Side-chain choices for a nanobody against a DUF2147 protein

The site on this DUF2147 domain-containing protein from Bacteriovoracales posed a mixed chemical problem. Charged side chains lay beside nonpolar ones, so a binder had to cover greasy surface while compensating polar groups for the water they lost.

Target sequence: MLIRKISLIFTLLFFSLGAMADDDVKADDILGYWLTEEKTGVIHIQKGDDNRYFGEIVWVKDIHTGKAKERLDKENPDEKLRSRSILGLKNTWGFKFDGDDEWVDGSIYDPKSGKTYSAKMELDDRDELELRGYVGVPLFGKTTEWTREKSKVPAYMQKK

Starting nanobody: EVQLVESGGGLVQPGGSLRLSCAASGFTLSDYRTSWVRQAPGKGLEWIGEISLSGTTYYNPSLKSLVTISRDNSKNTLYLQMNSLRAEDTATYYCTAHDGLFALWWEPIDYWGQGTTVTVSS

Co-folded model of the target and the binder:
């Protein structure tokens, strides 16, 4: 009796290893460092106390390379905020996972234009994020594609 | 010295097909989001679709079944394939190159070609 059970377990383990691969998207899969499409910034997406996701600008190419000492939020509609650096800025916020494959009801602030958009995010795979910014409904918006990085300094700037 | 030059417009019969080209010079087309936009006589601009830096295409839902955008990086050229053309597709067609949302640089890009005219008529 015991020998037969061991044999069946061995067979099931071998079969089940191949059958347990799963690509389901989870809410916390969005966490981490994300390189912007133009490779000019890295966003650190984090989970807030309210179970919503937000992102901070943690790396700016022009600051890293020394092209600029700092990059200021000079296009902000609030004149009092124009002297702040964009490095460390919370530029995305309020995202809630919809239970399927999107993070919805969020916002993105674009310091280049000074505009804030309603936003949603979707993972095309583990390392590829699509962000859509819009006014009103998502159909009438702009898209950008971000790629996952292992640290705040992107890999393409680390290779020597 | 940056240029986008559209070509391939002309007269086409209803139900026909046409491929437009947009040759870029002075910059690398795949470094930017690039789009097709059209303007019918007496109308505003209508976005047709765009292609991302990675090659992902996005379309106006009302046109999605009729158009295909592609890019040939070796020729630095953007294409618009249009099928099953109708009289309402009569327009000037522009290609554009522009920044994506949240580009984090201060040298904005908004390049436009001069356009190519497509007339769909019997």
């Amino acid at each position: 009796m015991l020998i037969r059970k061991i044999s069946l377990i061995f067979t099931l383990l071998f079969f089940s290893l191949g059958a347990m691969a799963d690509d389901d998207v989870k809410a916390d899969d969005i966490l981490g460092y994300w390189l912007t499409e133009e490779k000019t910034g890295v966003i650190h997406i984090q989970k807030g106390d309210d179970n919503r996701y937000f992102g901070e600008i943690v790396w700016v190419k022009d600051i890293h390379t020394g092209k600029a000492k700092e990059r200021l939020d000079k296009e902000n509609p609030d004149e009092k905020l124009r002297s702040r650096s964009i490095l460390g800025l919370k530029n995305t916020w309020g995202f809630k996972f919809d239970g399927d494959d999107e993070w919805v009801d969020g916002s993105i602030y674009d310091p280049k234009s000074g505009k804030t958009y309603s936003a949603k995010m979707e993972l095309d795979d583990r390392d590829e994020l699509e962000l859509r910014g819009y006014v009103g409904v998502p159909l009438f918006g702009k898209t950008t594609e971000w790629t996952r990085e292992k640290s705040k300094v992107p890999a393409y700037m680390q290779k020597k | 010295e940056v240029q986008l030059v559209e070509s391939g417009g002309g007269l086409v019969q209803p139900g026909g097909s046409l491929r437009l080209s947009c040759a870029a010079s002075g910059f690398t087309l795949s470094d930017y989001r690039t789009s097709w936009v059209r303007q019918a006589p007496g109308k505003g601009l209508e976005w047709i679709g765009e292609i991302s830096l990675s090659g992902t295409t996005y379309y106006n839902p009302s046109l999605k079944s009729l158009v295909t955008i592609s890019r040939d990086n070796s020729k630095n050229t953007l294409y618009l394939q249009m099928n099953s053309l109708r009289a309402e597709d009569t327009a000037t067609y522009y290609c554009t190159a522009h920044d994506g949302l949240f580009a984090l640089w201060w040298e904005p890009i908004d390049y436009w070609g001069q356009g190519t005219t497509v007339t769909v008529s019997s």

All structures, and all judgments of stronger, weaker or unchanged binding, came from computation rather than measurement. Each design was built from and compared with the reference, meaning the best design so far. Substitutions always refer to the binder.

1. L101N replaced a CDR3 leucine that lay against target Y117, K142 and T144, its backbone hydrogen-bonded to T144. This variant was predicted to bind worse and was set aside. It could not be placed reliably on the target, but the polar amide probably made a poor substitute for leucine's hydrocarbon surface.

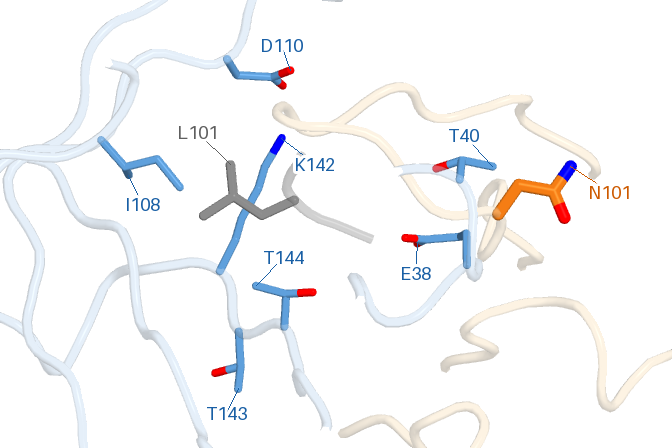
L101N overlaid on the reference pose, with the old side chain gray, the new one orange, and target residues including K142, T143 and T144 blue. These views use one predicted model apiece and draw its polar contacts as dashes; a bond that most other predictions lack is treated as absent in the text.

2. W105D exchanged a CDR3 tryptophan resting on target E38 and T40 for a small acid. The verdict was a large predicted gain, and this design became the reference. D105 only grazed target T40 and K112. Elsewhere, binder R33 gained a hydrogen bond to target T143, binder T56 lost one to target E145, and binder D99 came near the like-charged target E38. Since aspartate touched so little, the benefit may have come from removing an awkward, bulky ring.

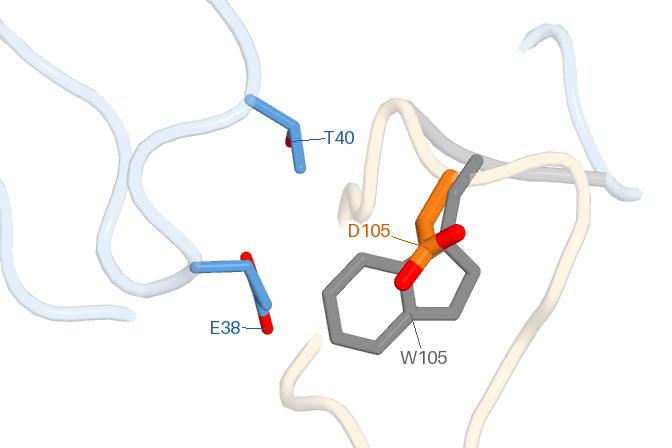
W105D beside target E38 and T40.

3. R33D/F102M changed a CDR1 arginine, which formed a salt bridge with target E37 and a hydrogen bond with T143, and a CDR3 phenylalanine nestled among target I43, I57, I108, P111, W146 and their neighbors. The pair was judged likely to be very detrimental to binding and was dropped. No dependable complex emerged. Charge repulsion and a poorly filled pocket were both plausible causes, but could not be separated.

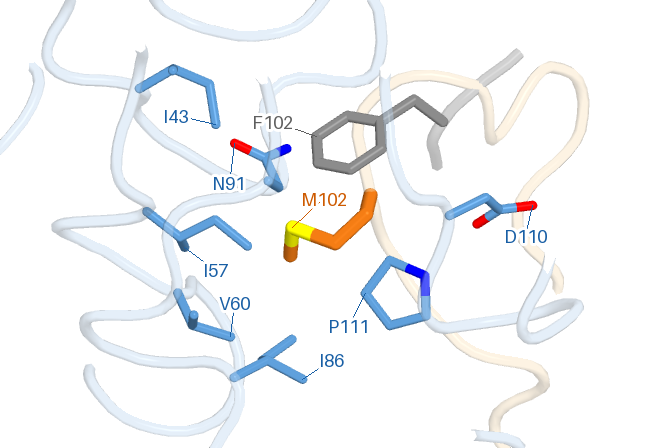
F102M among target I43, I57, N91 and P111.

4. F102D/W106Y altered the same phenylalanine and a CDR3 tryptophan that contacted target V60, R71 and I86. Under these substitutions, modelled binding was far worse, and the reference stood. The binding geometry was uncertain. Burying a carboxylate among nonpolar groups is costly, which made F102D the likelier cause, although W106Y was never tested alone.

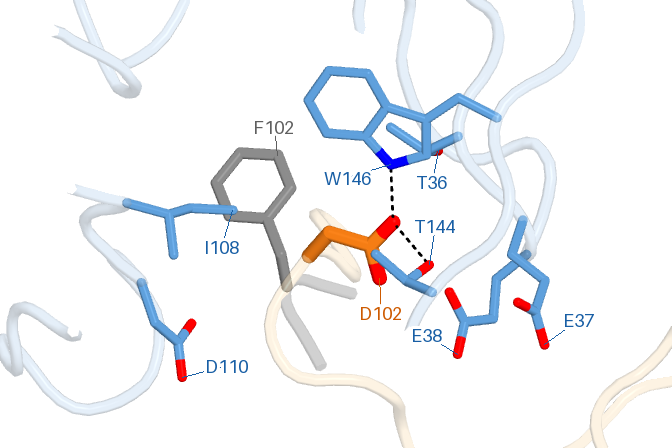
F102D with target T36, I108, D110 and W146.

5. R33Q/L104Q removed the charge paired with target E37 and a CDR3 leucine that touched target T40, I57 and P111. Given this pair, the model expected greatly diminished binding, so neither was kept. With no trustworthy structure to inspect, the loss of a salt bridge, of nonpolar contact, or of both could only be inferred.

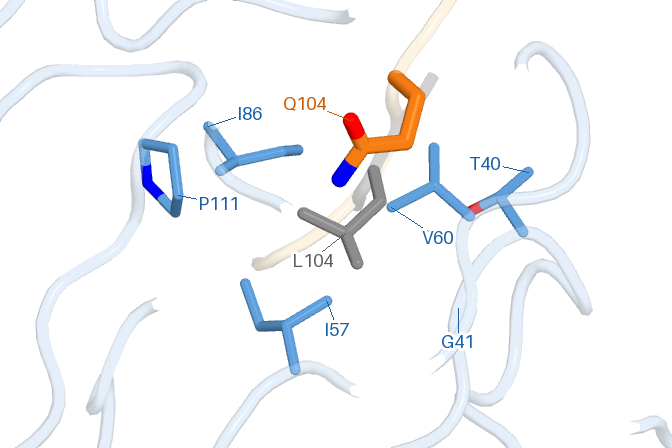
L104Q near target T40, I57 and P111.

6. P108D replaced a CDR3 proline that leaned on target K112. Per the model, it probably impaired recognition, and proline stayed. D108 formed a salt bridge with target K115, but the nanobody sat differently on the target. The new ion pair perhaps failed to repay the loss of proline's restraint on the loop.

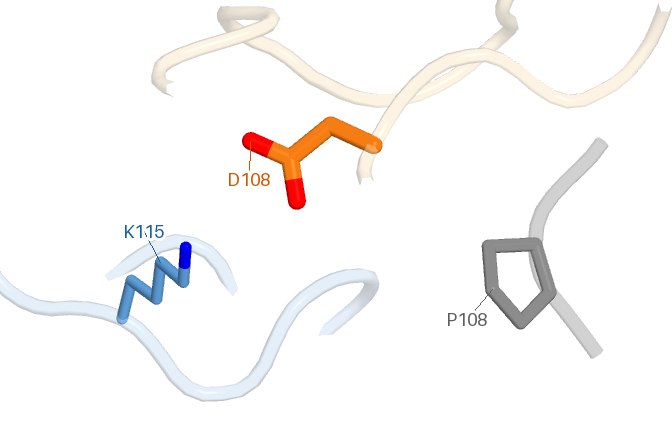
P108D and target K115, with the earlier binder overlaid on the new pose.

7. W106P removed the indole that spanned target V60, R71 and I86. The variant was predicted to bind less well and was discarded. Proline reached only R71. Although hydrogen bonds appeared from binder T56 to target E145 and from the binder's L104 backbone to target R71, binder R33 lost its bond to target T143 and binder E107 its salt bridge with target K67. The broad ring probably both covered this patch and helped position the loop.

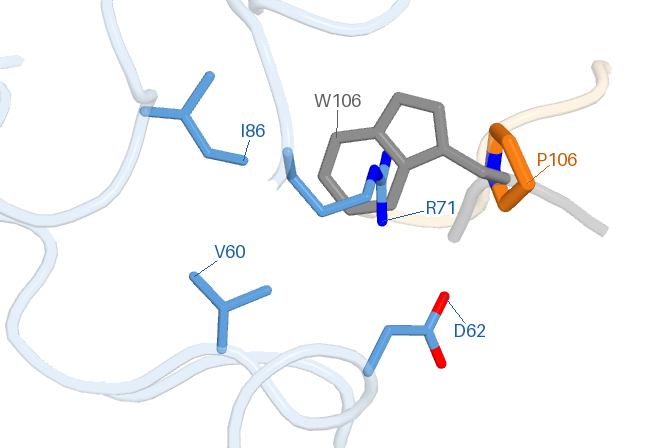
W106P facing target V60, R71 and I86.

8. Y58S/L101S shortened a CDR2 tyrosine, hydrogen-bonded to target E130 and E145, and the leucine beside target Y117, K142 and T144. The computed verdict was a large loss, leaving the reference unchanged. The model settled on no convincing arrangement. Serine was presumably too short to maintain the contacts at one or both positions.

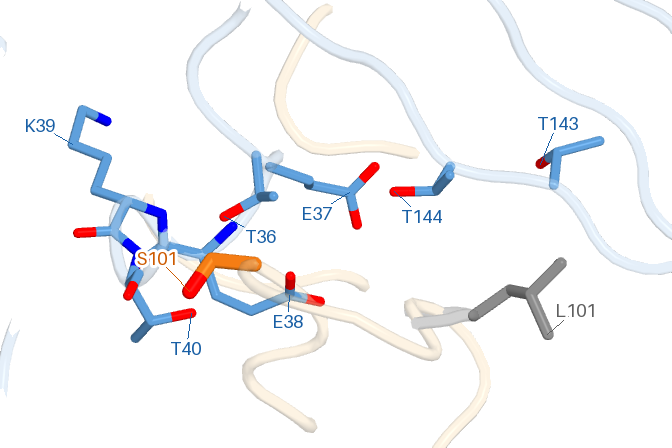
L101S overlaid on the reference pose near target E38, T143 and T144.

9. L53T/D105G changed a CDR2 leucine lying against target E37 and the aspartate that skimmed target T40 and K112. Relative to the reference, the pair was expected to harm binding severely and was rejected. Its placement was unresolved, so contacts offered no explanation. Threonine may have covered less surface, or glycine may have loosened CDR3.

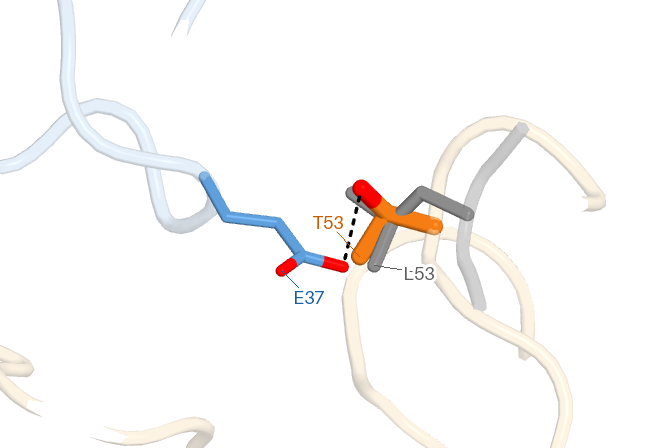
L53T beside target E37.

10. D99K reversed a CDR3 charge that paired with target K112 but also sat close to the acidic E38. Under D99K, predicted binding was essentially unaffected, and aspartate remained. Lysine merely brushed E38, while binder T56 gained a hydrogen bond to target E145 and binder R33 lost one to target T143. Giving up an attraction and a repulsion together may have roughly balanced out.

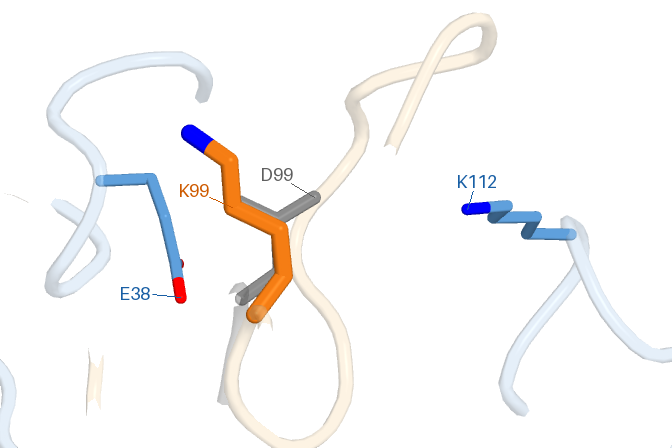
D99K with target E38 and K112.

11. L104H put an imidazole in place of the leucine touching target T40, I57 and P111. Given this substitution, the model expected much weaker binding, and leucine was retained. No reliable pose was found. A flat, polar ring probably suited this largely nonpolar patch less well than an aliphatic chain.

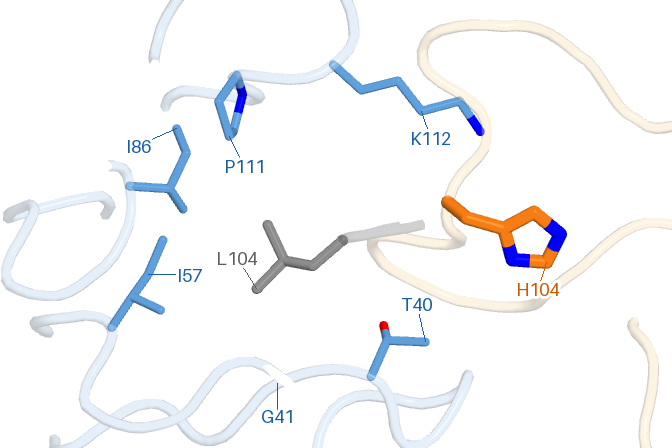
L104H overlaid on the reference pose near target T40, I57 and P111.

12. G100S added a side chain to a CDR3 glycine whose backbone hydrogen-bonded to target E38. Per the model, it probably enhanced recognition, and the design became the reference. Serine kept that bond, added hydrogen bonds to target E38 and T144, and touched E37. The binder's L53 backbone also gained a bond to target E37, as did binder T56 to target E145. A small hydroxyl apparently reached nearby polar partners without crowding them.

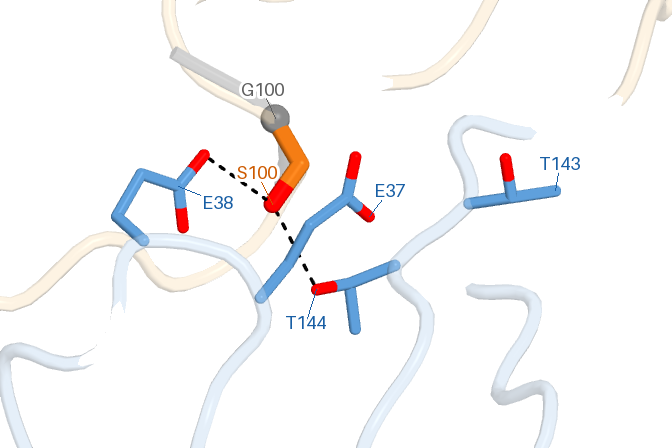
G100S among target E37, E38, T143 and T144.

13. L53F/A103Q enlarged the leucine against target E37 and a CDR3 alanine against target E38. This variant was predicted to bind far worse and was not carried forward. It yielded no credible complex. Either larger side chain might have crowded the target's acidic loop.

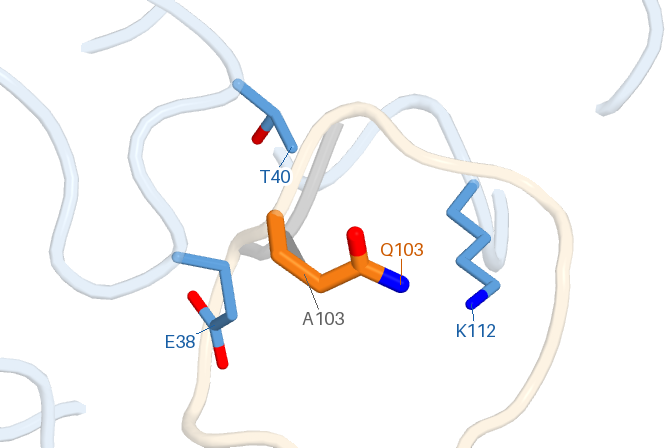
A103Q near target E38, T40 and K112.

14. S52Y/L53Y placed tyrosines in CDR2, where serine had hydrogen-bonded to target E145 and leucine had contacted target E37. The verdict was a large predicted loss, so the reference held. The nanobody's position remained uncertain. Adjacent rings may have been too bulky, though neither could be blamed individually.

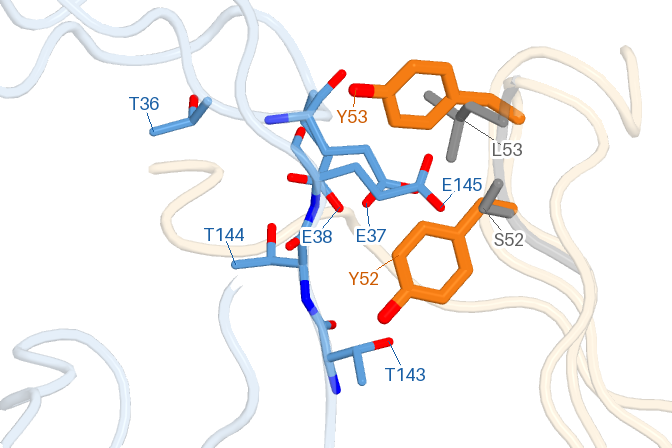
S52Y/L53Y overlaid on the reference pose near target E37 and E145.

15. L104T shortened the leucine that met target T40, I57 and P111. It was predicted to be strongly detrimental to binding and was dropped. No well-defined pose resulted. Together with histidine, and less directly glutamine, threonine suggested that this position needed leucine's combination of reach and nonpolar character.

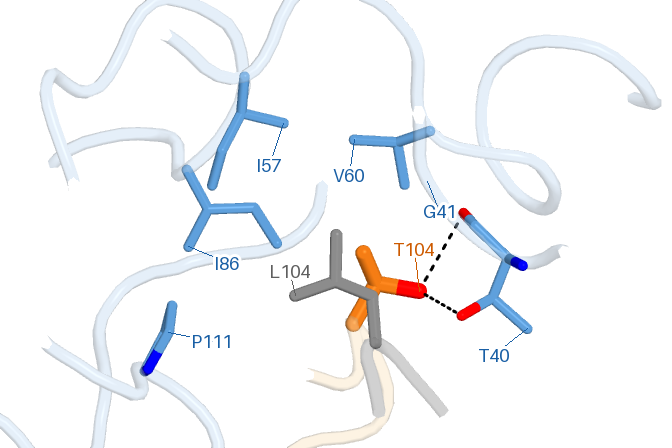
L104T with target T40, I57 and P111.

16. A103S added a hydroxyl to the alanine beside target E38. Under A103S, computed binding was about the same, and alanine stayed. Serine touched the same glutamate without adding a hydrogen bond, suggesting that a small side chain fitted here with or without a polar tip.

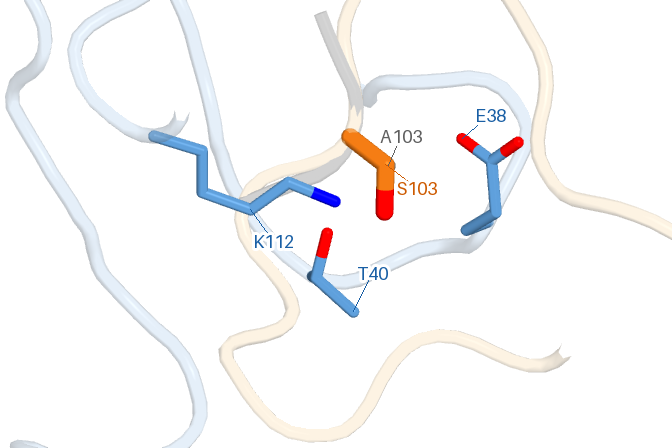
A103S near target E38, T40 and K112.

17. S54H/D99Q replaced a CDR2 serine hydrogen-bonded to target E145 and the aspartate near target E38 and K112. Given the pair, the model expected improved binding, and both entered the reference. H54 kept a hydrogen bond to E145 while resting against it and target E37, Q99 hydrogen-bonded to K112, and binder L53 gained contact with E38. Histidine's extra surface, glutamine's relief of charge repulsion, or both may have helped.

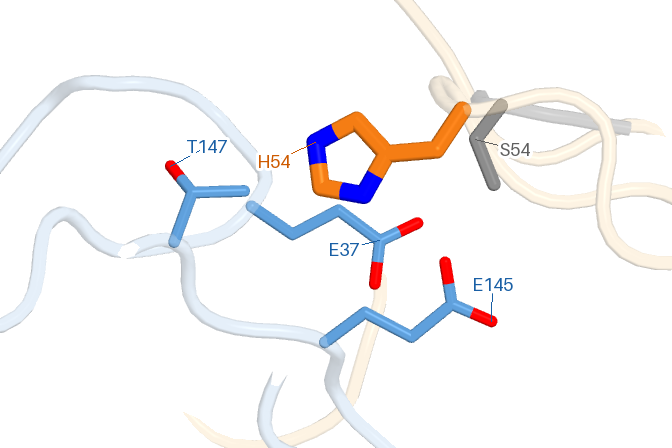
S54H beside target E37, E145 and T147.

The best design overall carried S54H/D99Q/G100S/W105D. It was predicted to bind far better than the start, and its interface was modelled with confidence.

Final sequence: EVQLVESGGGLVQPGGSLRLSCAASGFTLSDYRTSWVRQAPGKGLEWIGEISLHGTTYYNPSLKSLVTISRDNSKNTLYLQMNSLRAEDTATYYCTAHQSLFALDWEPIDYWGQGTTVTVSS

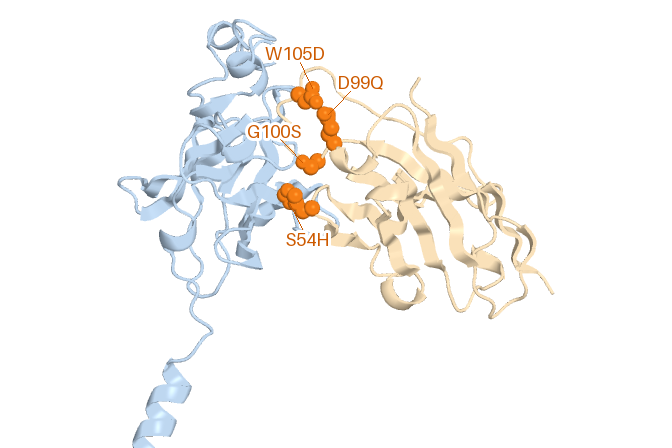
The final complex, with the target pale blue, the binder pale orange and side chains that differ from the start as orange spheres.

The predictions for this target favored a nonpolar core in CDR3: F102 in the pocket lined by target I43, I57, I108 and W146, L101 against target Y117 and K142, L104 against target I57 and P111, and W106 across target V60, R71 and I86. Single substitutions supported keeping both leucines and the tryptophan, whereas the case for F102 rested on its contacts and on paired changes.

Around that core, they favored polar partners for the target's charges. Binder R33 met target E37, binder S52, H54, T56 and Y58 surrounded target E145, binder S100 linked target E38 and T144, and the binder's neutral Q99 engaged target K112. Alanine or serine suited binder position 103, and aspartate was much preferred to tryptophan at 105. The predictions argued against polar replacements in the core, proline at 106 and aspartate at 108. With less certainty, because those substitutions came in pairs, they also disfavored removing R33 or Y58 and adding bulk at 52, 53 or 103.